# Swapping side chains on a nanobody against a probable 2-phosphosulfolactate phosphatase

The target was a probable 2-phosphosulfolactate phosphatase from the Patescibacteria group: MKFIITNDQNLKKAQEELVIVIDVLRAFTTACYAMNNNPKDYIVVGDLNLAYKLKDENPDYILIGERKGLKLSGFDYGNSPTEIKDLDFSNKTIIHTTTLGTRGVTNALRHTKEVITGSFVNAKAIINYIKKENPNYVHLFCTSGTSDDNEDLMFAKYIKGYFENKPLDIDIIRKKLAEHESGIRYLVNPRTKYSKNDFFLALTLDKFNFVLKAYPAKDKLIHLKRIDL

The starting nanobody, numbered sequentially along its chain, was: QVQLQESGGGLVQAGGSLRLSCAASGTGFVIIVTGWYRQAPGKERELVASIHRVGWTSYADSVKGRFTISRDNAKNTVYLQMNSLKPEDTAVYYCAVKAYRLGGPLKLYTYWGQGTQVTVSS

The predicted pose of the binder on its target:
């Protein structure tokens, strides 16, 4: 089993292979918390105009997301596990749209049907899913890029290290990220509306025992489904 | 811009205790991490203990269980309580901070104190 850390430019190399679309802060952490709250259906949308159109046509759908870190007008909730973790989504359909994460899923599905999301909150479930599927190749798609030790690259290294018998300590990862630009903006940057608690929730290891698999559904939209492990 | 005032060093017998203080002053910064480093003669500088603004602490293996780092937010001061001191703890101890500059890029800048001597006699 070979692990390939990749970005959007190299995604074409993942033809018919497993892709893990990683977005730790915050898209796929948020998706795990939202999915734990029992939605009827979960739609991911890369295009902002399509997200608004779906909300206009379906006012009872719950529109969650962000652009450039900010909740936009007409969104029900921001891209924030803090905002959504205590909500009940029973019988609700979620529309989720973000700058990088949901577009990453859309782009990955152009090359393979085997697409799951990646985050620390379900890391053991992702590991167990990889073991069960036993693929020849696993593409660890860092939506925040691979040029520095950002949160997505740290997650990719955490998964790869597990299978290579070079385990990384989550406490070391937390401390590194708390000094990295991506963590600082949540913890101390007064210029952003980022919740500090979103950082802590995103770095909670192994909270959920499921993976989120992306698929094109009959409505020609991309959905996430929960797979319990 | 960030000014660090270290205090509390000195001479102490083995088994004794000292408390180092690092008082930070200045404007336009948010201190994210404060660390105590030490450098013995002929050795490289090593991290002894650190405390993050959110309360997370870290310790070198050689000092775990003997040293405690703490912060008084009201005084903007970080302490290193050093108990059960050994001759091998003899070094110059440096306070360092990693700080975010208000209004600037999301980067941390490191600022060093001048150091304080700790000497542990046998």
């Amino acid at each position: 089993m070979k692990f390939i850390i990749t970005n959007d430019q190299n995604l074409k190399k993942a033809q018919e292979e497993l892709v893990i679309v990683i977005d730790v802060l915050r898209a796929f952490t948020t998706a795990c918390y939202a999915m734990n709250n029992n939605p009827k259906d979960y739609i991911v949308v890369g295009d902002l105009n399509l997200a608004y159109k779906l909300k206009d046509e379906n006012p009872d759908y719950i529109l969650i997301g962000e652009r450039k870190g900010l909740k936009l007008s007409g969104f029900d909730y921001g891209n924030s596990p803090t905002e959504i973790k205590d909500l009940d989504f029973s019988n609700k359909t979620i529309i989720h749209t973000t700058t990088l994460g949901t577009r990453g899923v859309t782009n990955a599905l152009r090359h393979t049907k085997e697409v799951i999301t990646g985050s620390f909150v379900n890391a053991k479930a992702i590991i167990n899913y990889i073991k069960k599927e036993n693929p020849n190749y696993v593409h660890l798609f860092c939506t925040s890029g691979t040029s520095d030790d950002n949160e997505d690259l740290m997650f990719a290294k955490y998964i790869k290290g597990y299978f290579e018998n070079k385990p990384l300590d989550i406490d070391i990862i937390r401390k590194k990220l708390a000094e990295h630009e991506s963590g600082i903006r949540y913890l101390v940057n007064p210029r952003t509306k980022y919740s500090k608690n979103d950082f802590f929730l995103a770095l909670t290891l192994d909270k959920f025992n499921f993976v989120l698999k992306a698929y094109p559904a009959k409505d020609k939209l991309i959905h996430l489904k929960r797979i319990d492990l | 811009q960030v000014q660090l005032q270290e205090s509390g060093g000195g001479l102490v017998q083995a088994g004794g205790s000292l408390r180092l203080s690092c008082a930070a002053s200045g404007t336009g910064f948010v201190i994210i991490v404060t660390g105590w480093y030490r450098q013995a003669p002929g050795k490289e500088r090593e991290l002894v203990a650190s405390i993050h603004r959110v309360g997370w602490t870290s310790y070198a293996d050689s000092v775990k269980g003997r040293f405690t780092i703490s912060r008084d937010n009201a005084k903007n001061t970080v302490y290193l309580q050093m108990n059960s001191l050994k001759p091998e703890d003899t070094a110059v101890y440096y306070c360092a901070v990693k700080a975010y500059r208000l209004g600037g890029p999301l980067k941390l800048y490191t600022y060093w104190g001048q150091g304080t001597q700790v000497t542990v006699s046998s």

Every structure and binding outcome described here was predicted by computer, not measured.

1. The first variant changed Val54 to Leu in CDR2 and Leu108 to Ile in CDR3. Val54 had rested against target Leu187 and Phe200, and Leu108 against target Glu179 and Ile184. Predicted affinity was lower, so the starting design remained the parent. The variant could not be placed reliably on the target, leaving no contacts to explain the loss. Both swaps kept hydrophobic character, which suggested that shape mattered at one or both sites.

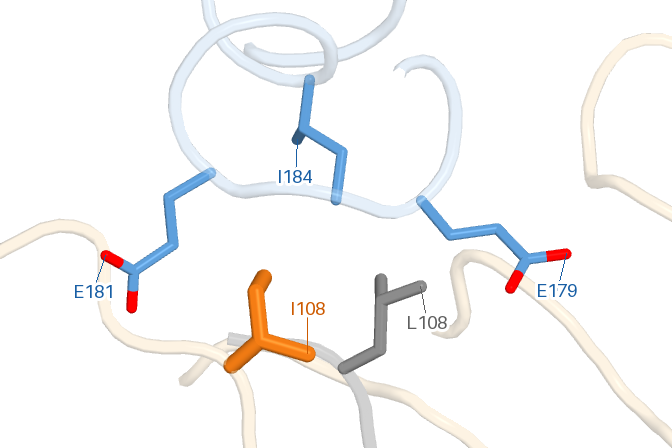
Leu108 to Ile beside target Glu179, Glu181 and Ile184, with the old side chain gray, the new one orange and target residues blue. Throughout, dashed lines are the polar contacts of just the one model drawn; only those that persist from model to model count as bonds in the text.

2. Val54 to Met was paired with Gly104 to Lys in CDR3. The valine had touched target Leu187 and Phe200, while the glycine backbone had hydrogen-bonded to target Arg191. This variant was predicted to bind worse and was dropped. Met54 kept only the Leu187 contact, and Lys104 found no lasting partner. Compact valine may have fitted better than longer side chains, or the loop may have needed glycine's flexibility.

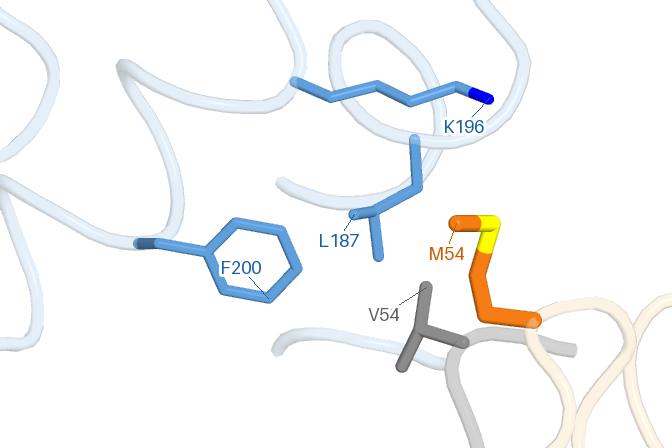
Val54 to Met near target Leu187, Lys196 and Phe200.

3. Two CDR2 swaps followed, His52 to Tyr and Ser58 to Asp. His52 had lain against target Ala178 and hydrogen-bonded to its backbone, while Ser58 had grazed target Lys175. Predicted affinity was higher, and the variant became the parent. Tyr52 spread across target Lys175, Ala178 and Glu179, hydrogen-bonding to the last, and Asp58 formed a salt bridge with Lys175. The larger ring and the complementary charge were both plausible contributors.

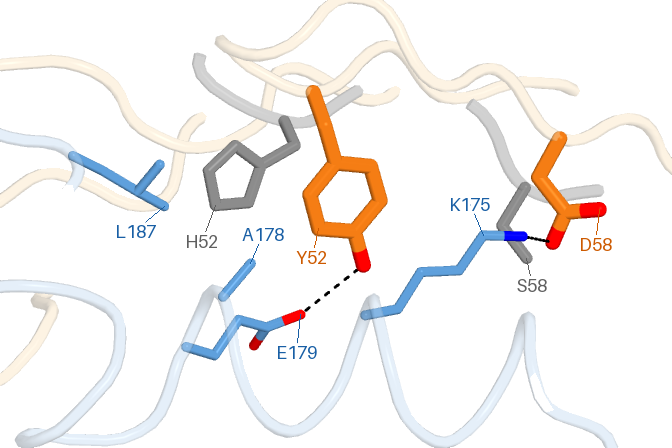
His52 to Tyr and Ser58 to Asp with target Lys175, Ala178, Glu179 and Leu187.

4. This variant combined Arg53 to Met, Thr57 to Tyr and Leu106 to Glu. In CDR2, Arg53 had hydrogen-bonded to the backbone of target Leu187 while sitting near the likewise positive target Lys196, and Thr57 had only brushed target Lys175. In CDR3, Leu106 had leaned on target Glu181 and Arg185. The combination was predicted to bind better, and all three swaps were kept. Met53 met target Val188, and the Tyr57 backbone hydrogen-bonded to Lys175. Glu106 gained a salt bridge with Arg185 and a hydrogen bond to target Asn189, though it lay near the negative Glu181. Either the relief of repulsion at position 53 or the new polar bonds could have helped.

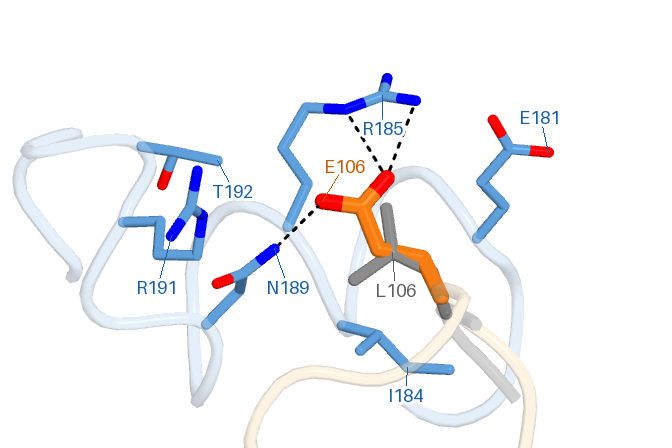
Leu106 to Glu among target Glu181, Ile184, Arg185 and Asn189.

5. Tyr57 to Thr and Glu106 to Leu reversed two of those swaps, removing residues that had bonded to target Lys175, Arg185 and Asn189. Predicted affinity was about the same, and the parent stayed. Thr57 made little contact, while Leu106 nestled against target Glu181, Ile184 and Arg185. Leucine's packing apparently served about as well as glutamate's mix of attraction and repulsion. That pointed to Met53, the only swap left from variant 4, as the likely source of the earlier gain.

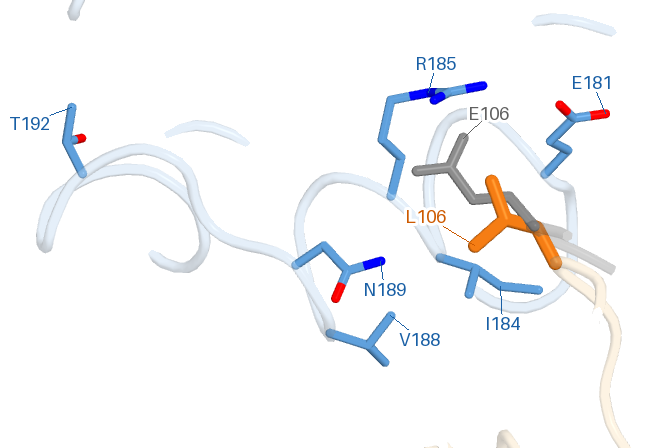
Glu106 to Leu among target Glu181, Ile184, Arg185 and Asn189.

6. The same positions next received Tyr57 to Phe and Glu106 to Ala. The tyrosine backbone had bonded to target Lys175, and the glutamate to target Arg185 and Asn189. The variant was predicted to bind far worse and was discarded. Phe57 lacked the backbone bond, and Ala106 touched target Glu181 and Ile184 but fell short of Arg185. Binder Val54 and Trp56 also lost target Phe200. Since leucine had been tolerated, position 106 probably needed reach more than charge, although Phe57 may have shared the blame.

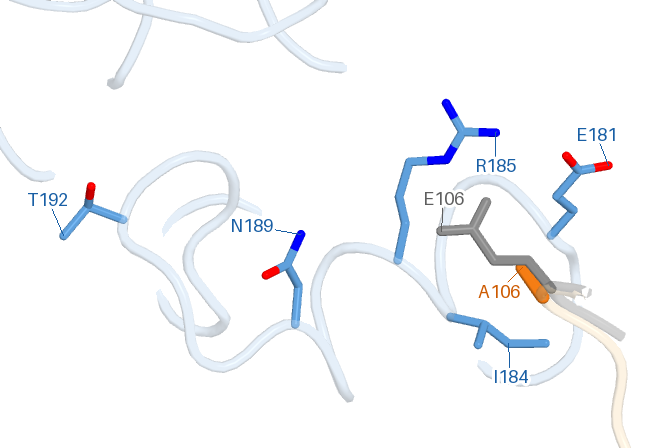
Glu106 to Ala among target Glu181, Ile184, Arg185 and Asn189.

7. Met53 to Arg came with Leu108 to Pro. The methionine had contacted target Val188, and the leucine target Glu179 and Ile184. Predicted affinity was higher, making this variant the parent. Arg53 again sat near target Lys196, and Pro108 touched only Ile184. In the binder's CDR1, however, Ile32 gained contact with Glu179 and Ile184, and Val33 with Glu179. Proline may have stiffened CDR3 and made room for CDR1, outweighing the returning charge repulsion, but it was not tested alone.

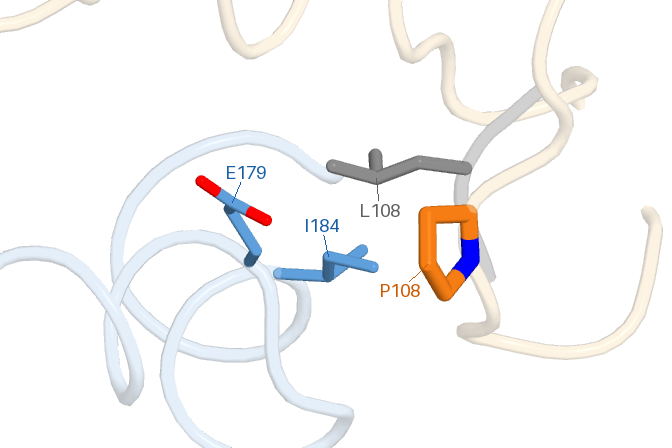
Leu108 to Pro beside target Glu179 and Ile184.

8. The next swaps were Val30 to Leu in CDR1 and Lys98 to Ile in CDR3. Val30 had touched target Val188, and Lys98 had formed a salt bridge with target Glu179. Predicted affinity was much lower, and neither swap was kept. No dependable model of the complex emerged. Isoleucine cannot pair with a carboxylate, so losing the bridge was a plausible cause, as was crowding by the larger Leu30.

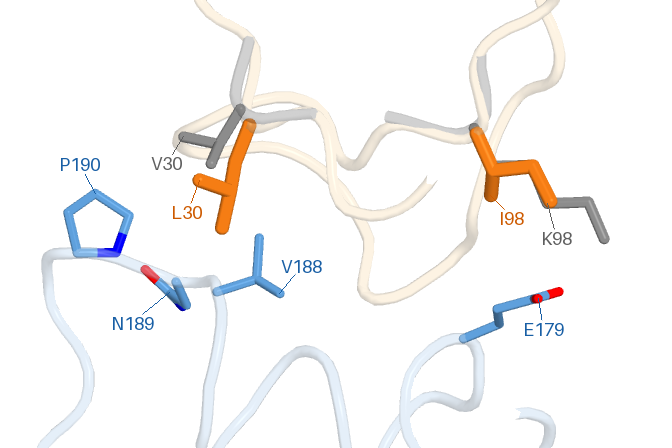
Val30 to Leu and Lys98 to Ile, overlaid on the parent's pose, with target Glu179, Val188, Asn189 and Pro190.

9. Tyr52 to Ser and Trp56 to Gln replaced two CDR2 rings. Tyr52 had covered target Lys175, Ala178 and Glu179, and Trp56 had lain against target Arg174, Lys175 and Phe200. The variant was predicted to bind far worse, leaving the parent in place. Its position on the target was uncertain, but smaller polar side chains probably could not replace the broad surfaces the rings had laid against the target's helices.

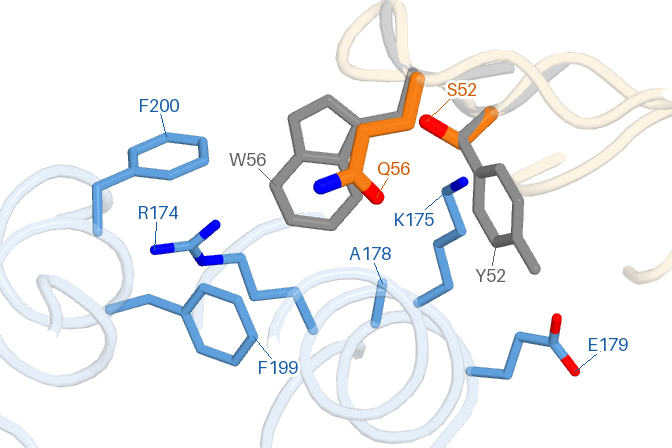
Tyr52 to Ser and Trp56 to Gln, overlaid on the parent's pose, with target Arg174, Lys175, Ala178, Glu179 and Phe200.

10. Val33 to Ile was combined with Tyr100 to Arg. Val33 had touched target Glu179, while Tyr100 in CDR3 had spanned target Ile184, Val188, Asn189 and Pro190, hydrogen-bonding to Asn189. Much lower predicted affinity ruled the pair out. The model gave no trustworthy contacts. A charged arginine may have suited that largely nonpolar patch poorly, or the extra carbon of Ile33 may have crowded the interface.

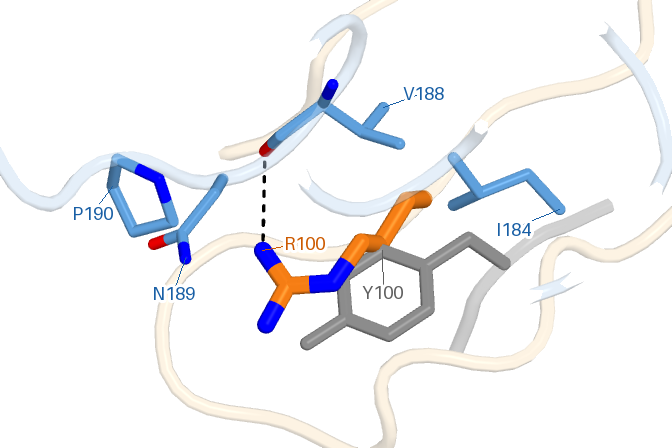
Tyr100 to Arg beside target Ile184, Val188, Asn189 and Pro190.

11. Asp58 to Tyr and Tyr100 to Ile replaced the salt-bridge partner of target Lys175 and the ring bonded to target Asn189. This variant was predicted to bind worse and was set aside. Tyr58 rested on Lys175 without pairing its charge, and binder Tyr57 lost its backbone bond there. Ile100 retained target Ile184 and Val188 but missed Asn189 and Pro190, suggesting that hydrophobicity could not replace tyrosine's reach and hydroxyl.

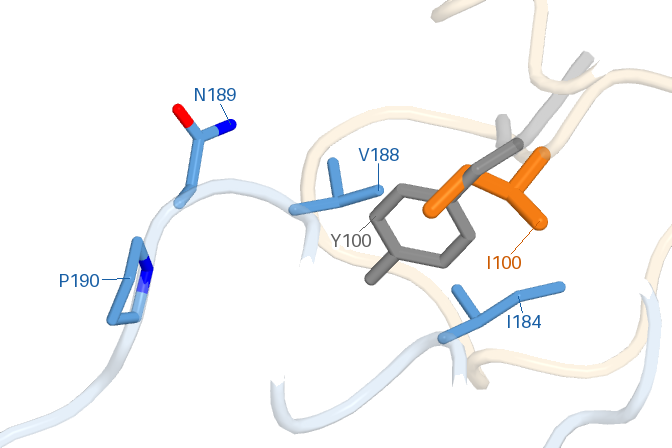
Tyr100 to Ile beside target Ile184, Val188, Asn189 and Pro190.

12. Tyr52 to Gln, Tyr57 to Gln and Pro108 to His were made together. The tyrosines had hydrogen-bonded to target Glu179 and Lys175 respectively, and the proline had sat against target Ile184. Predicted affinity was far lower, so the parent was retained. No convincing bound arrangement was found. Losing the ring at position 52 or the rigidity at 108 might have been responsible, but the three effects could not be separated.

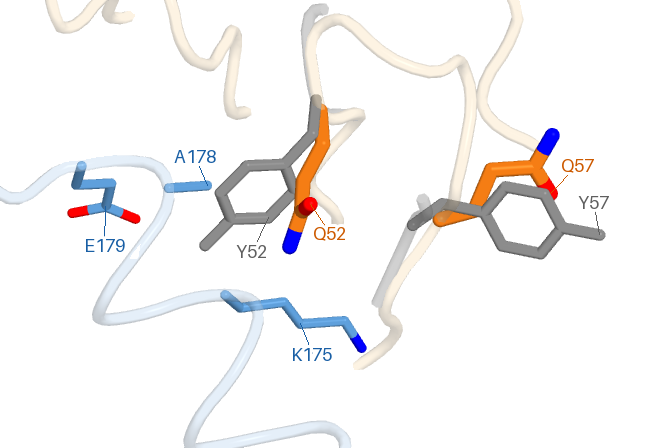
Tyr52 to Gln and Tyr57 to Gln, overlaid on the parent's pose, with target Lys175, Ala178 and Glu179.

13. Asp58 to Asn accompanied Lys107 to Phe in CDR3. Asp58 had paired with target Lys175, whereas Lys107 had merely skimmed target Ile184. The variant was predicted to bind about as well as the parent, which stayed. Asn58 lost the salt bridge, and Phe107 remained at the margin. The bridge therefore seemed dispensable, hinting that Tyr52 had mattered more in variant 3.

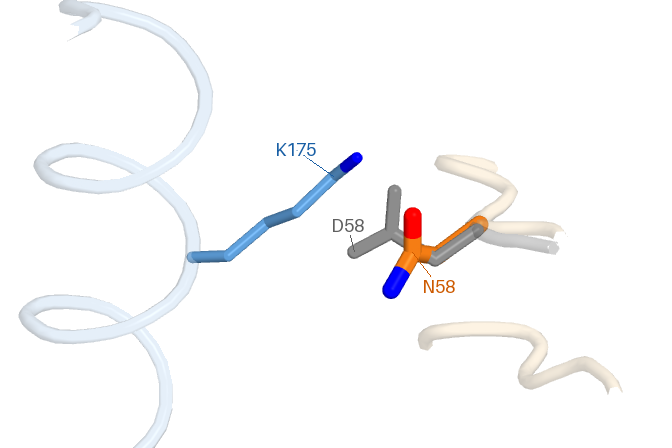
Asp58 to Asn beside target Lys175.

14. This variant carried Arg53 to Thr, Asp58 to Tyr and Tyr100 to Gln. Arg53 had neighbored target Lys196, Asp58 had paired with target Lys175, and Tyr100 had covered target Ile184, Val188, Asn189 and Pro190. It was predicted to bind much worse and was rejected. Thr53 hardly reached the target, Tyr58 leaned on Lys175, and Gln100 kept only Ile184 and Val188. Binder Ile32 also lost its contacts. These losses probably outweighed any relief of repulsion at position 53.

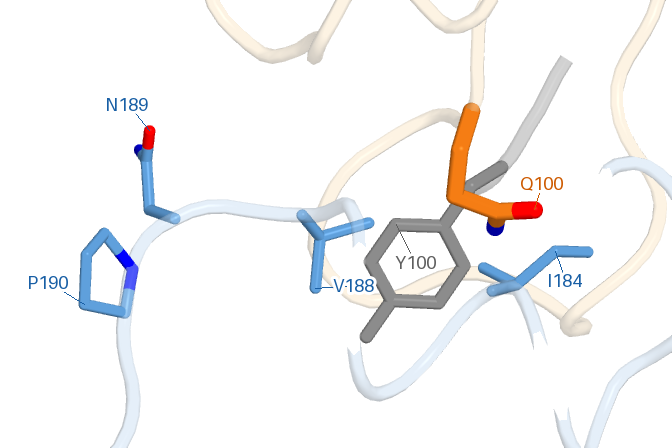
Tyr100 to Gln beside target Ile184, Val188, Asn189 and Pro190.

15. Tyr52 to Arg was paired with Pro108 to Val. The tyrosine had lain across target Lys175, Ala178 and Glu179, and the proline against target Ile184. Predicted affinity was far lower, and the parent stood. The complex was too uncertain to show why. Arginine might have been repelled by Lys175 despite the nearby Glu179, and valine might have loosened CDR3.

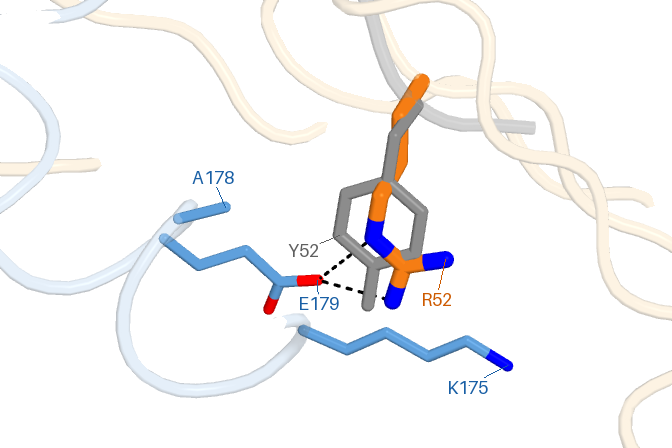
Tyr52 to Arg beside target Lys175, Ala178 and Glu179.

The best design was variant 7, which was predicted to bind far better than the start. It carried His52 to Tyr, Thr57 to Tyr, Ser58 to Asp, Leu106 to Glu and Leu108 to Pro.

Its sequence was: QVQLQESGGGLVQAGGSLRLSCAASGTGFVIIVTGWYRQAPGKERELVASIYRVGWYDYADSVKGRFTISRDNAKNTVYLQMNSLKPEDTAVYYCAVKAYRLGGPEKPYTYWGQGTQVTVSS

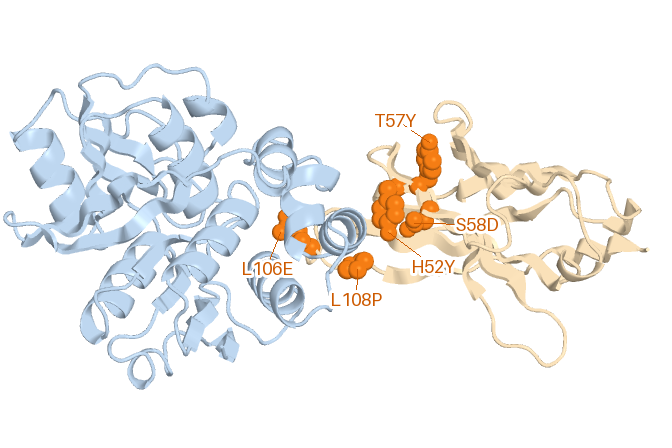
The final complex, with the target pale blue, the binder pale orange and side chains that differ from the start as orange spheres.

Against this target, the predictions favored three aromatic anchors on the binder: Tyr52 across target Lys175, Ala178 and Glu179, Trp56 against target Arg174, Lys175 and Phe200, and Tyr100 over target Ile184, Val188, Asn189 and Pro190. Around them, they favored compact hydrophobic residues at binder positions 30, 32, 33 and 54, Lys98 opposite target Glu179, Pro108 against target Ile184, and a glutamate or leucine at 106 to reach target Arg185. Charge at binder positions 58 and 107 appeared optional. The predictions argued against replacing the anchors or Lys98, lengthening Val54 or shortening residue 106, though each of those swaps was tested only alongside others.